Target, a barstar (barnase inhibitor) domain-containing protein from Streptomyces: MTIEQHLATIDLLCARDFPEQRGGSDVGFGGPGFHVAELATSVGLRSGDGAARERTAEDFDAWKESIARRLDDRWGPGQRSGLLAVSVRGERGEEIPEPWAMLSDLVHELCVWQAEVTGRWVALGVAERDETDEIRLIAVVTDTDPP

Starting minibinder, 94 residues: MSEEERYEIRREERIRRLIREVREYIDYLAENPSRINTSRAIRHLRIYLRYLKRYRRRTDDPEIRDELQDAIDRVERVIRFLEERERRRRRRRG

The predicted pose of the binder on its target:
Amino acid sequence: MTIEQHLATIDLLCARDFPEQRGGSDVGFGGPGFHVAELATSVGLRSGDGAARERTAEDFDAWKESIARRLDDRWGPGQRSGLLAVSVRGERGEEIPEPWAMLSDLVHELCVWQAEVTGRWVALGVAERDETDEIRLIAVVTDTDPP
Amino acid sequence: MSEEERYEIRREERIRRLIREVREYIDYLAENPSRINTSRAIRHLRIYLRYLKRYRRRTDDPEIRDELQDAIDRVERVIRFLEERERRRRRRRG
């Protein structure tokens, strides 16, 4: 049930026009050329319970991988990579476009597909800014090529 | 091959990729100390350190555990170096 709802959200965002300005939405937020869906957000991790954080991180990774398997079936195998190479390019002075610059600050790994009908890029990841924030399962839809 | 076996093979591939990416990034930082944004580098390294530790806890293969530990140790050394560098710069300016 929950995976089907997440897949439906991704399909919706693949068809939805991108906003002209950065802002919130019914599923998360977005900006010019991208949507972000917060498919799931953890609760209670800001209190500093490290054991709960570790269990939650593992659960969200398993959840992400379950969705990724469904997208692999739909669009062919996605590319899994970290974003440190992108970080190096930014350090060298290359302008890294959004949403990829933002993602380099949030995730250690993304799974990325190109959706067949629209040609839009879909990225899936587990976002964990630091130990003072909740963990989020996010899907990003963009017309901006991965760097 | 079972679904669980495929997941484990993919997990090992993800771990080795993570280690490689981290080592390459650390090498870049060491070779380019004047070009780096210190706070951003520390932020990125802390994300990856967290996941290196998570993978080490969940991995039984001693070779992979040793590679993860080596990567963890290197990242921690670089973070300490960058934090001390930032403290010294702040004192000189302020």
């Amino acid at each position: 049930m929950t995976i089907e709802q997440h897949l439906a959200t991704i399909d919706l965002l693949c068809a939805r026009d991108f906003p002209e300005q950065r802002g919130g939405s019914d599923v998360g937020f977005g900006g010019p050329g991208f949507h972000v869906a917060e498919l799931a957000t953890s609760v209670g991790l800001r209190s500093g319970d490290g054991a709960a954080r570790e269990r939650t991180a593992e659960d969200f990774d398993a959840w992400k991988e379950s969705i990724a398997r469904r997208l692999d079936d739909r669009w062919g195998p996605g590319q899994r990579s970290g974003l440190l190479a992108v970080s190096v390019r930014g350090e060298r002075g290359e302008e890294i476009p959004e949403p990829w610059a933002m993602l380099s600050d949030l995730v250690h790994e993304l799974c990325v597909w190109q959706a067949e009908v629209t040609g839009r890029w879909v990225a899936l990841g587990v976002a964990e800014r630091d130990e003072t924030d909740e963990i989020r399962l996010i899907a990003v839809v963009t017309d901006t090529d991965p760097p | 091959m079972s679904e669980e076996e495929r997941y484990e093979i993919r997990r090992e591939e993800r771990i080795r990729r993570l280690i490689r990416e981290v080592r390459e990034y650390i090498d870049y930082l060491a070779e380019n100390p004047s070009r780096i944004n210190t706070s951003r580098a520390i932020r990125h390294l802390r994300i990856y350190l967290r996941y290196l530790k998570r993978y080490r806890r969940r991995t039984d293969d001693p070779e992979i555990r040793d590679e993860l530990q080596d990567a963890i140790d290197r990242v921690e050394r670089v973070i300490r170096f960058l934090e001390e560098r930032e403290r010294r710069r702040r004192r000189r300016r302020g």

The site includes the target's nonpolar L84 and V88, the ring of H108, and many charged residues, mostly acidic. The binder faces it with helices 1 and 2. All structures and binding effects here are computed predictions, not measurements.

## Design 1: I47M

Problem: Binder I47, in helix 2, rests against target D105, L106 and H108. How does I47M change binding?

Solution: It boosts predicted binding and is carried forward. M47 only grazes target L106, V107, E128 and R129, while binder E21 gains packing against target L84 and A85. Some hydrogen bonds disappear, so the contacts offer no clear explanation.

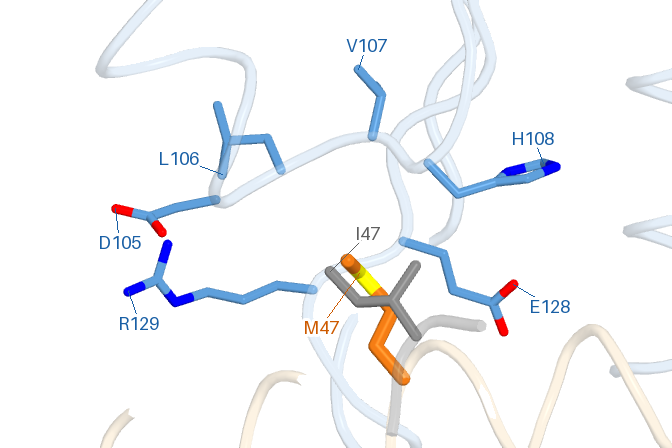
I47M, with the old side chain gray, the new one orange, and target residues including L106 and H108 blue. Only one of the repeated predictions is pictured each time, with dashes for its possible hydrogen bonds; the text goes by what most predictions agree on, which may be fewer bonds.

## Design 2: D27A, Y48R, R85L, E86D

Problem: Binder Y48, in helix 2, lies against target L84 and H108 and hydrogen-bonds to the L84 backbone. The other positions make no lasting contact. Do these substitutions help or harm?

Solution: Neither, really, in the prediction, and they are dropped. R48 loses the hydrogen bond but keeps the packing, suggesting that arginine's long side chain can stand in for the ring.

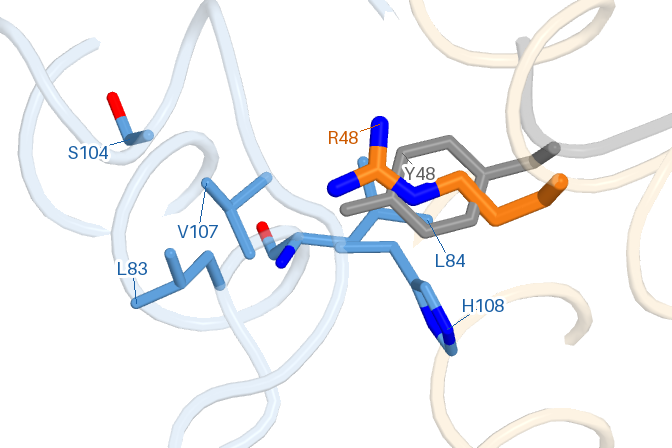
Y48R beside target L84 and H108.

## Design 3: Y7I, V22Q, Y25L, R57K

Problem: In binder helix 1, Y7 has no stable partner, V22 grazes target L84, and Y25 covers target L84 and V88. In helix 2, R57 forms a salt bridge with target E54. Would this variant bind less well than the best design so far?

Solution: Yes, far less well, by prediction. L25 keeps the same neighbours, Q22 still grazes target L84, and K57 loses the salt bridge. That loss, or poorer cover of the nonpolar patch, may contribute.

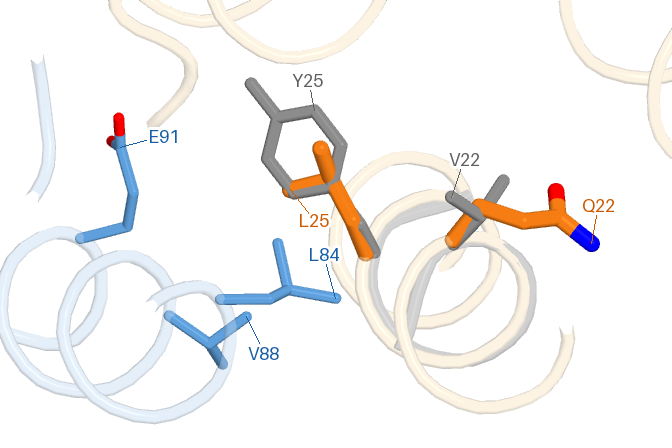
Y25L and V22Q near target L84, V88 and E91.

## Design 4: Y48R

Problem: Binder Y48 contacts target L84 and H108. If built with Y48R alone, would the variant beat the best design so far?

Solution: Probably not; they are predicted to be even, and the tyrosine stays. R48 again preserves the packing, so the hydrogen bond to the target backbone appears dispensable.

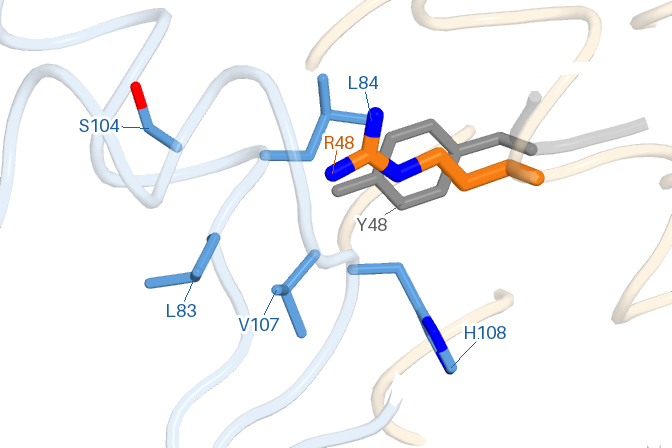
Y48R among target L83, L84, V107 and H108.

## Design 5: E21P, R40I, R54K, R58E

Problem: Binder E21 lies against target G82, L84 and A85. In helix 2, R40 pairs with target E91 and D105, R54 pairs with target E54 and E128, and R58 touches target E58. What do these substitutions do to binding?

Solution: They erode predicted binding severely. The binder cannot be placed reliably, so its contacts are unknown. Proline may disrupt helix 1, and losing positive charge probably suits this acidic surface poorly.

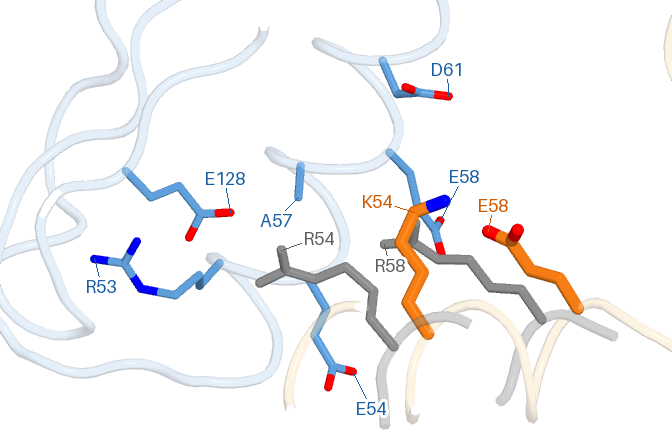
R54K and R58E with target E54, E58 and E128.

## Design 6: R54Y

Problem: Binder R54 rests on target E54 and A57 and forms salt bridges with target E54 and E128. Does R54Y help or harm?

Solution: It harms predicted binding. Y54 leans on target E58 instead, and the salt bridges vanish. A neutral ring apparently cannot replace a positive charge between these carboxylates.

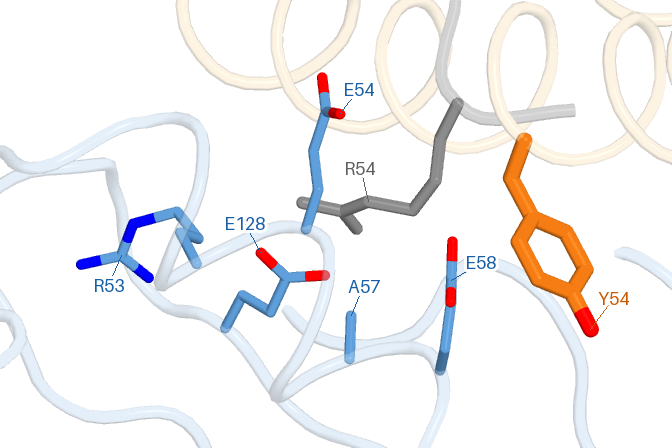
R54Y near target E54, A57, E58 and E128.

## Design 7: R10L

Problem: Binder R10, in helix 1, sits near the target's similarly charged R80. Would R10L bind less well than the best design so far?

Solution: No, it is expected to bind about as well, and is not adopted. L10 makes no lasting contact, and the repulsion it removes is probably minor.

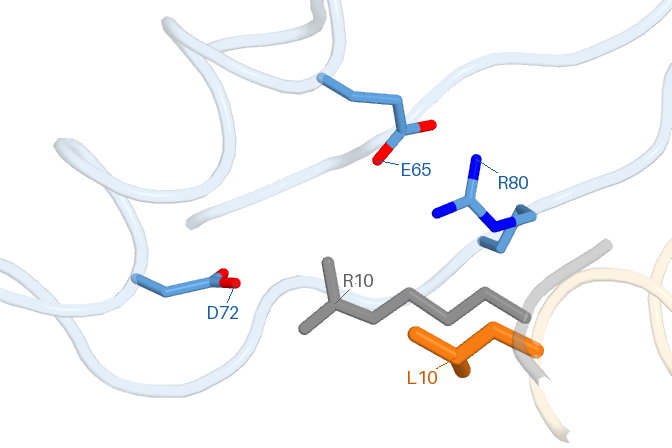
R10L with target E65, D72 and R80.

## Design 8: R14E, R17I, E31L, R35E

Problem: In binder helix 1, R14 pairs with target D61, E65 and E109, while R17 pairs with target E109 and lies along target R80. Binder E31 and loop residue R35 brush the area around target R92. Would this variant beat the best design so far?

Solution: Probably not; it is predicted to fall short. E14 pairs with target R80 but sits near the target's negative E109, and the other new residues lose touch. Giving up the arginine salt bridges is a plausible cause.

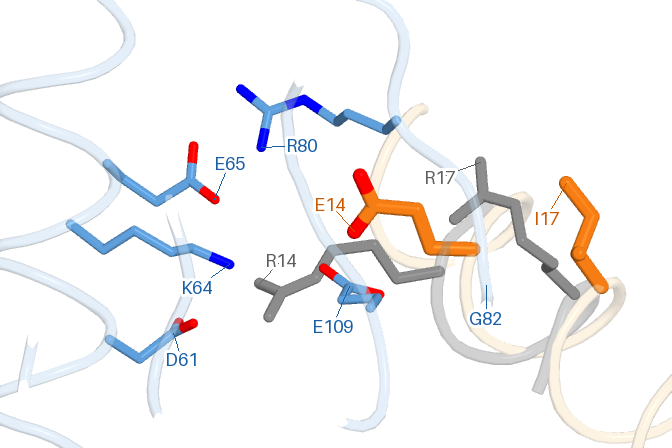
R14E and R17I facing target D61, E65, R80 and E109.

## Design 9: Y28F

Problem: Binder Y28, in helix 1, lies against target V88, E91 and R92. How does Y28F affect binding?

Solution: It leaves predicted binding as is, and is not adopted. F28 touches the same residues, suggesting that the ring does the packing without needing the hydroxyl.

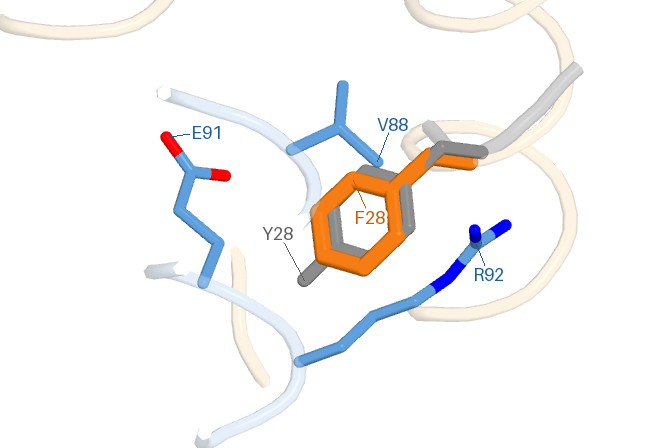
Y28F beside target V88, E91 and R92.

## Design 10: R17E

Problem: Binder R17 runs along target R80 and pairs with target E109. Is R17E a help or a harm?

Solution: A harm, as modelled. E17 holds no stable contact. Reversing the charge probably turns attraction to target E109 into repulsion, and no pairing with target R80 compensates.

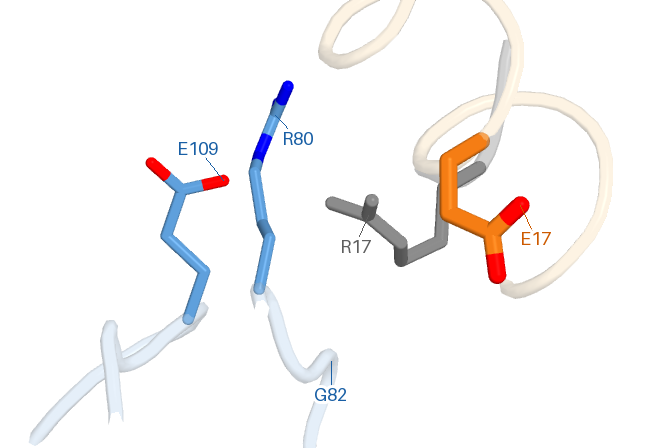
R17E near target R80, G82 and E109.

## Design 11: R10L, Y28F, H44L, Y48R

Problem: Binder H44, in helix 2, hydrogen-bonds to target D105. Binder R10 is near target R80, Y28 covers target V88, E91 and R92, and Y48 meets target L84 and H108. Would this combination bind less well than the best design so far?

Solution: No, it is predicted to bind better, and all four substitutions are carried forward. L44 settles against target L84, F28 and R48 keep their packing, and binder M47 now presses on target L106 and H108. Better nonpolar contact may explain the gain. The other three substitutions are neutral singly, which points toward H44L, but it is untested alone and may depend on them.

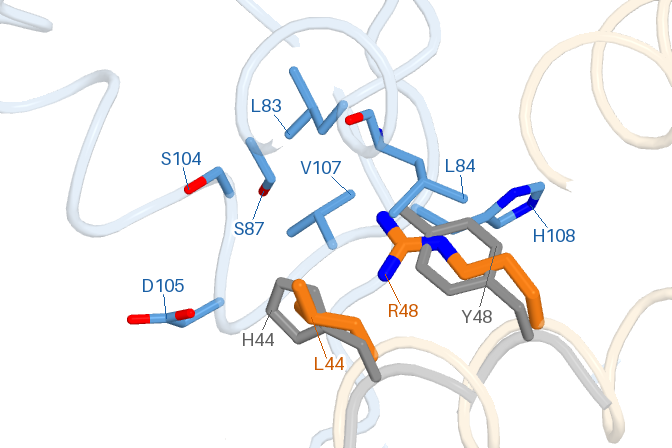
Y48R and H44L with target L84, D105 and H108.

## Design 12: R85L

Problem: Binder R85, in helix 3, has no regular partner on the target. If built, would R85L beat the best design so far?

Solution: Probably not; the prediction is a tie, so R85 stays. L85 makes no contact either, presumably because it lies away from the interface.

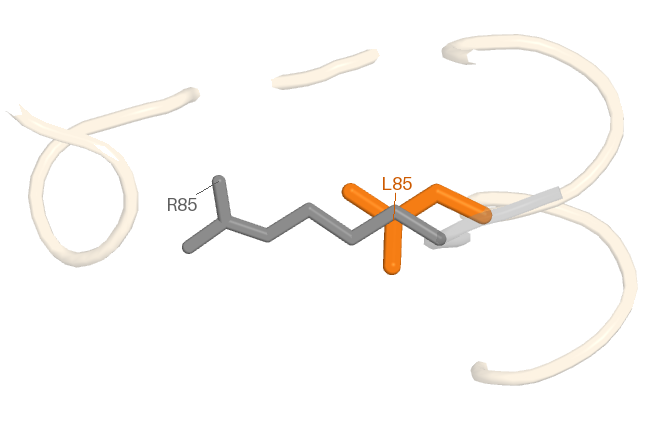
R85L, with no target residue near enough to draw.

## Design 13: Y25H, R54W, R57F, R58N

Problem: Binder Y25 covers target L84 and V88. Binder R54, R57 and R58 form salt bridges across the target's E54, E58 and E128 patch. How do these substitutions change binding?

Solution: They erode computed binding. H25 keeps its neighbours, W54 rests on target E58, and F57 and N58 disengage. Lost charge pairing is a likely contributor, as with R54Y.

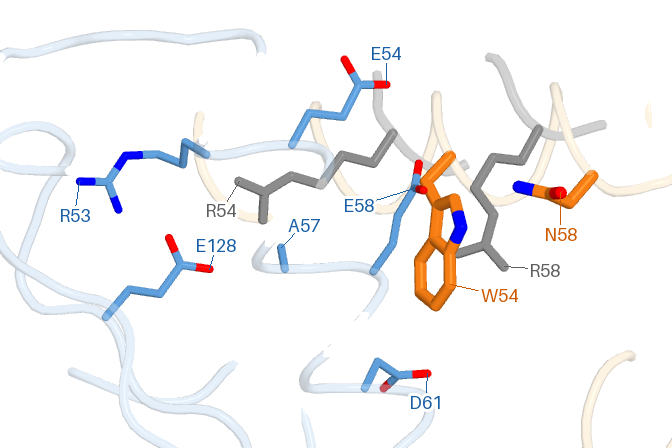
R54W and R58N near target E54, E58 and E128.

## Design 14: R17E, V22E, R40H, R48E

Problem: Binder R17 pairs with target E109, and R40 with target E91 and D105. Binder V22 grazes target L84, while R48 lies against target L84 and H108. Do these substitutions help or harm?

Solution: They harm predicted binding greatly. E17 loses contact, H40 trades salt bridges for hydrogen bonds, and E48 hydrogen-bonds to target H108. Binder E22 and E48 both sit by the target's nonpolar L84. So much added negative charge is probably repelled by the acidic site.

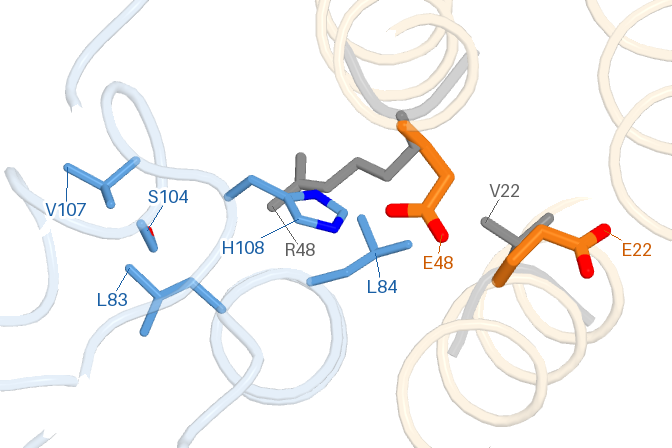
R48E and V22E beside target L84 and H108.

## Design 15: E24D

Problem: Binder E24, in helix 1, makes no persistent contact. Would E24D bind less well than the best design so far?

Solution: No, about as well by prediction, and E24 stays. The shorter D24 keeps the charge and also lacks a partner, so the target probably senses little difference.

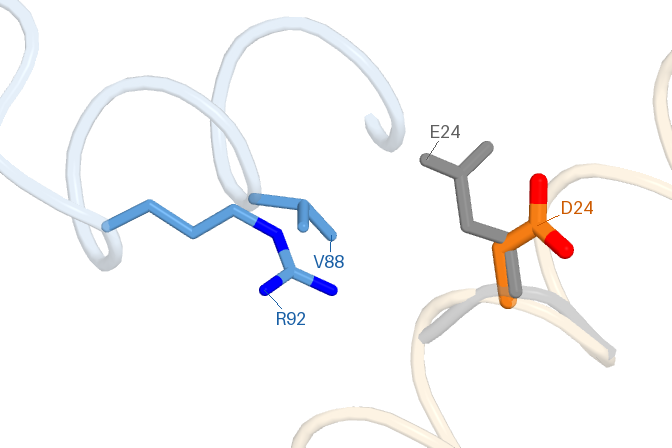
E24D with target V88 and R92.

## Design 16: V22L

Problem: Binder V22 only brushes target L84. Would a V22L variant beat the best design so far?

Solution: Probably not; they are modelled as even, and V22 stays. L22 fits more closely against target L84, but binder R48 loses its packing with target H108, so gains and losses may cancel.

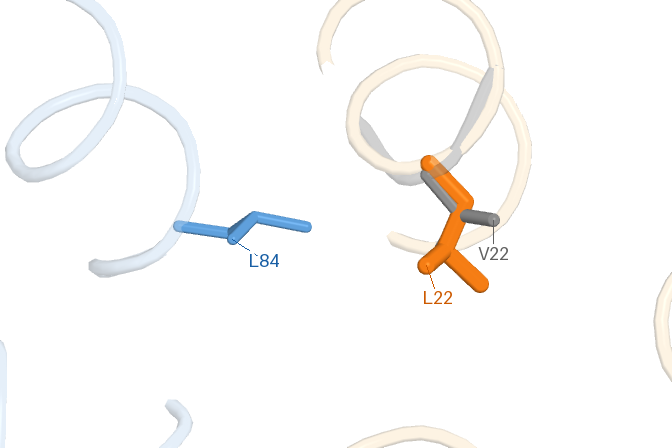
V22L next to target L84.

## Design 17: L10E, R48H, Y51S, R54N

Problem: Binder L10 grazes target R80. In helix 2, R48 meets target L84 and H108, Y51 rests on target H108, and R54 pairs with target E54 and E128. What happens to binding with these substitutions?

Solution: Predicted binding falls sharply. H48 and S51 still touch target H108, with S51 adding a hydrogen bond, but E10 has no partner and N54 makes only glancing contact. Binder R14 also parts from target D61 and E109. The lost salt bridges probably matter, though no single substitution can be blamed.

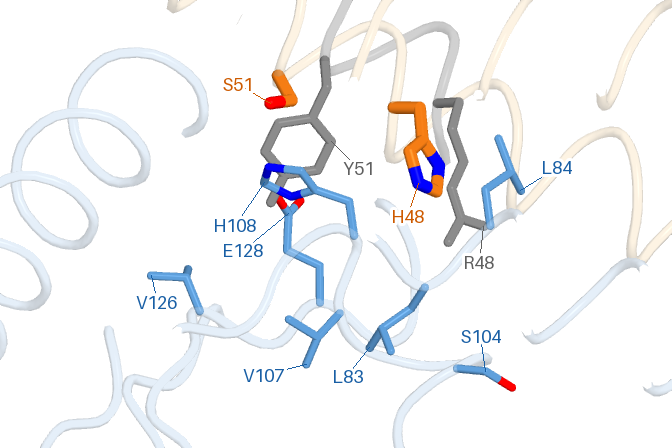
R48H and Y51S near target L84, H108 and E128.

## What this target wants

The best design overall is Design 11: MSEEERYEILREERIRRLIREVREYIDFLAENPSRINTSRAIRLLRMRLRYLKRYRRRTDDPEIRDELQDAIDRVERVIRFLEERERRRRRRRG

It carries R10L, Y28F, H44L, I47M and Y48R, and is predicted to bind far better than the start, with a confidently modelled interface.

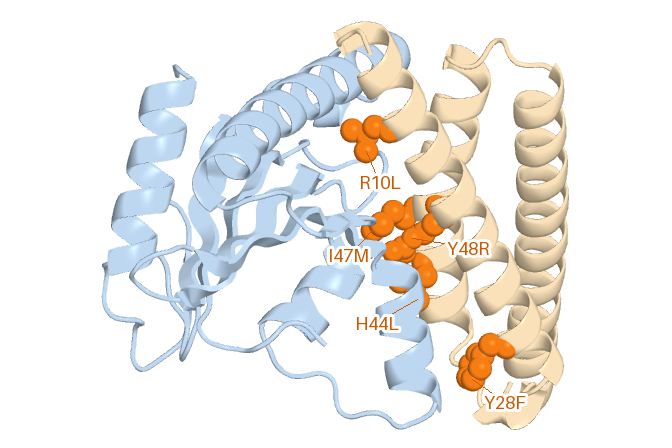
The final complex, with the target pale blue, the binder pale orange, and side chains that differ from the start as orange spheres.

The predictions favor long, positive side chains facing the target's acids. The clearest cases are binder R17, at target E109, and R54, between target E54 and E128. Binder R14, R40, R57 and R58 also form salt bridges, though they are changed only in groups, and R50 does so untested.

Between the charged patches, they favor nonpolar packing: methionine at binder position 47 against target L106 to H108 and, in the combination tried, leucine at 44 against target L84. Binder Y25 and Y51 add aromatic contact. Position 28 accepts tyrosine or phenylalanine, and 48 accepts tyrosine or arginine.

They disfavor an acid at binder position 17, a neutral ring at 54, and combinations that strip away the salt-bridging arginines. Substitutions without target contact, as at binder positions 24 and 85, bring no predicted gain.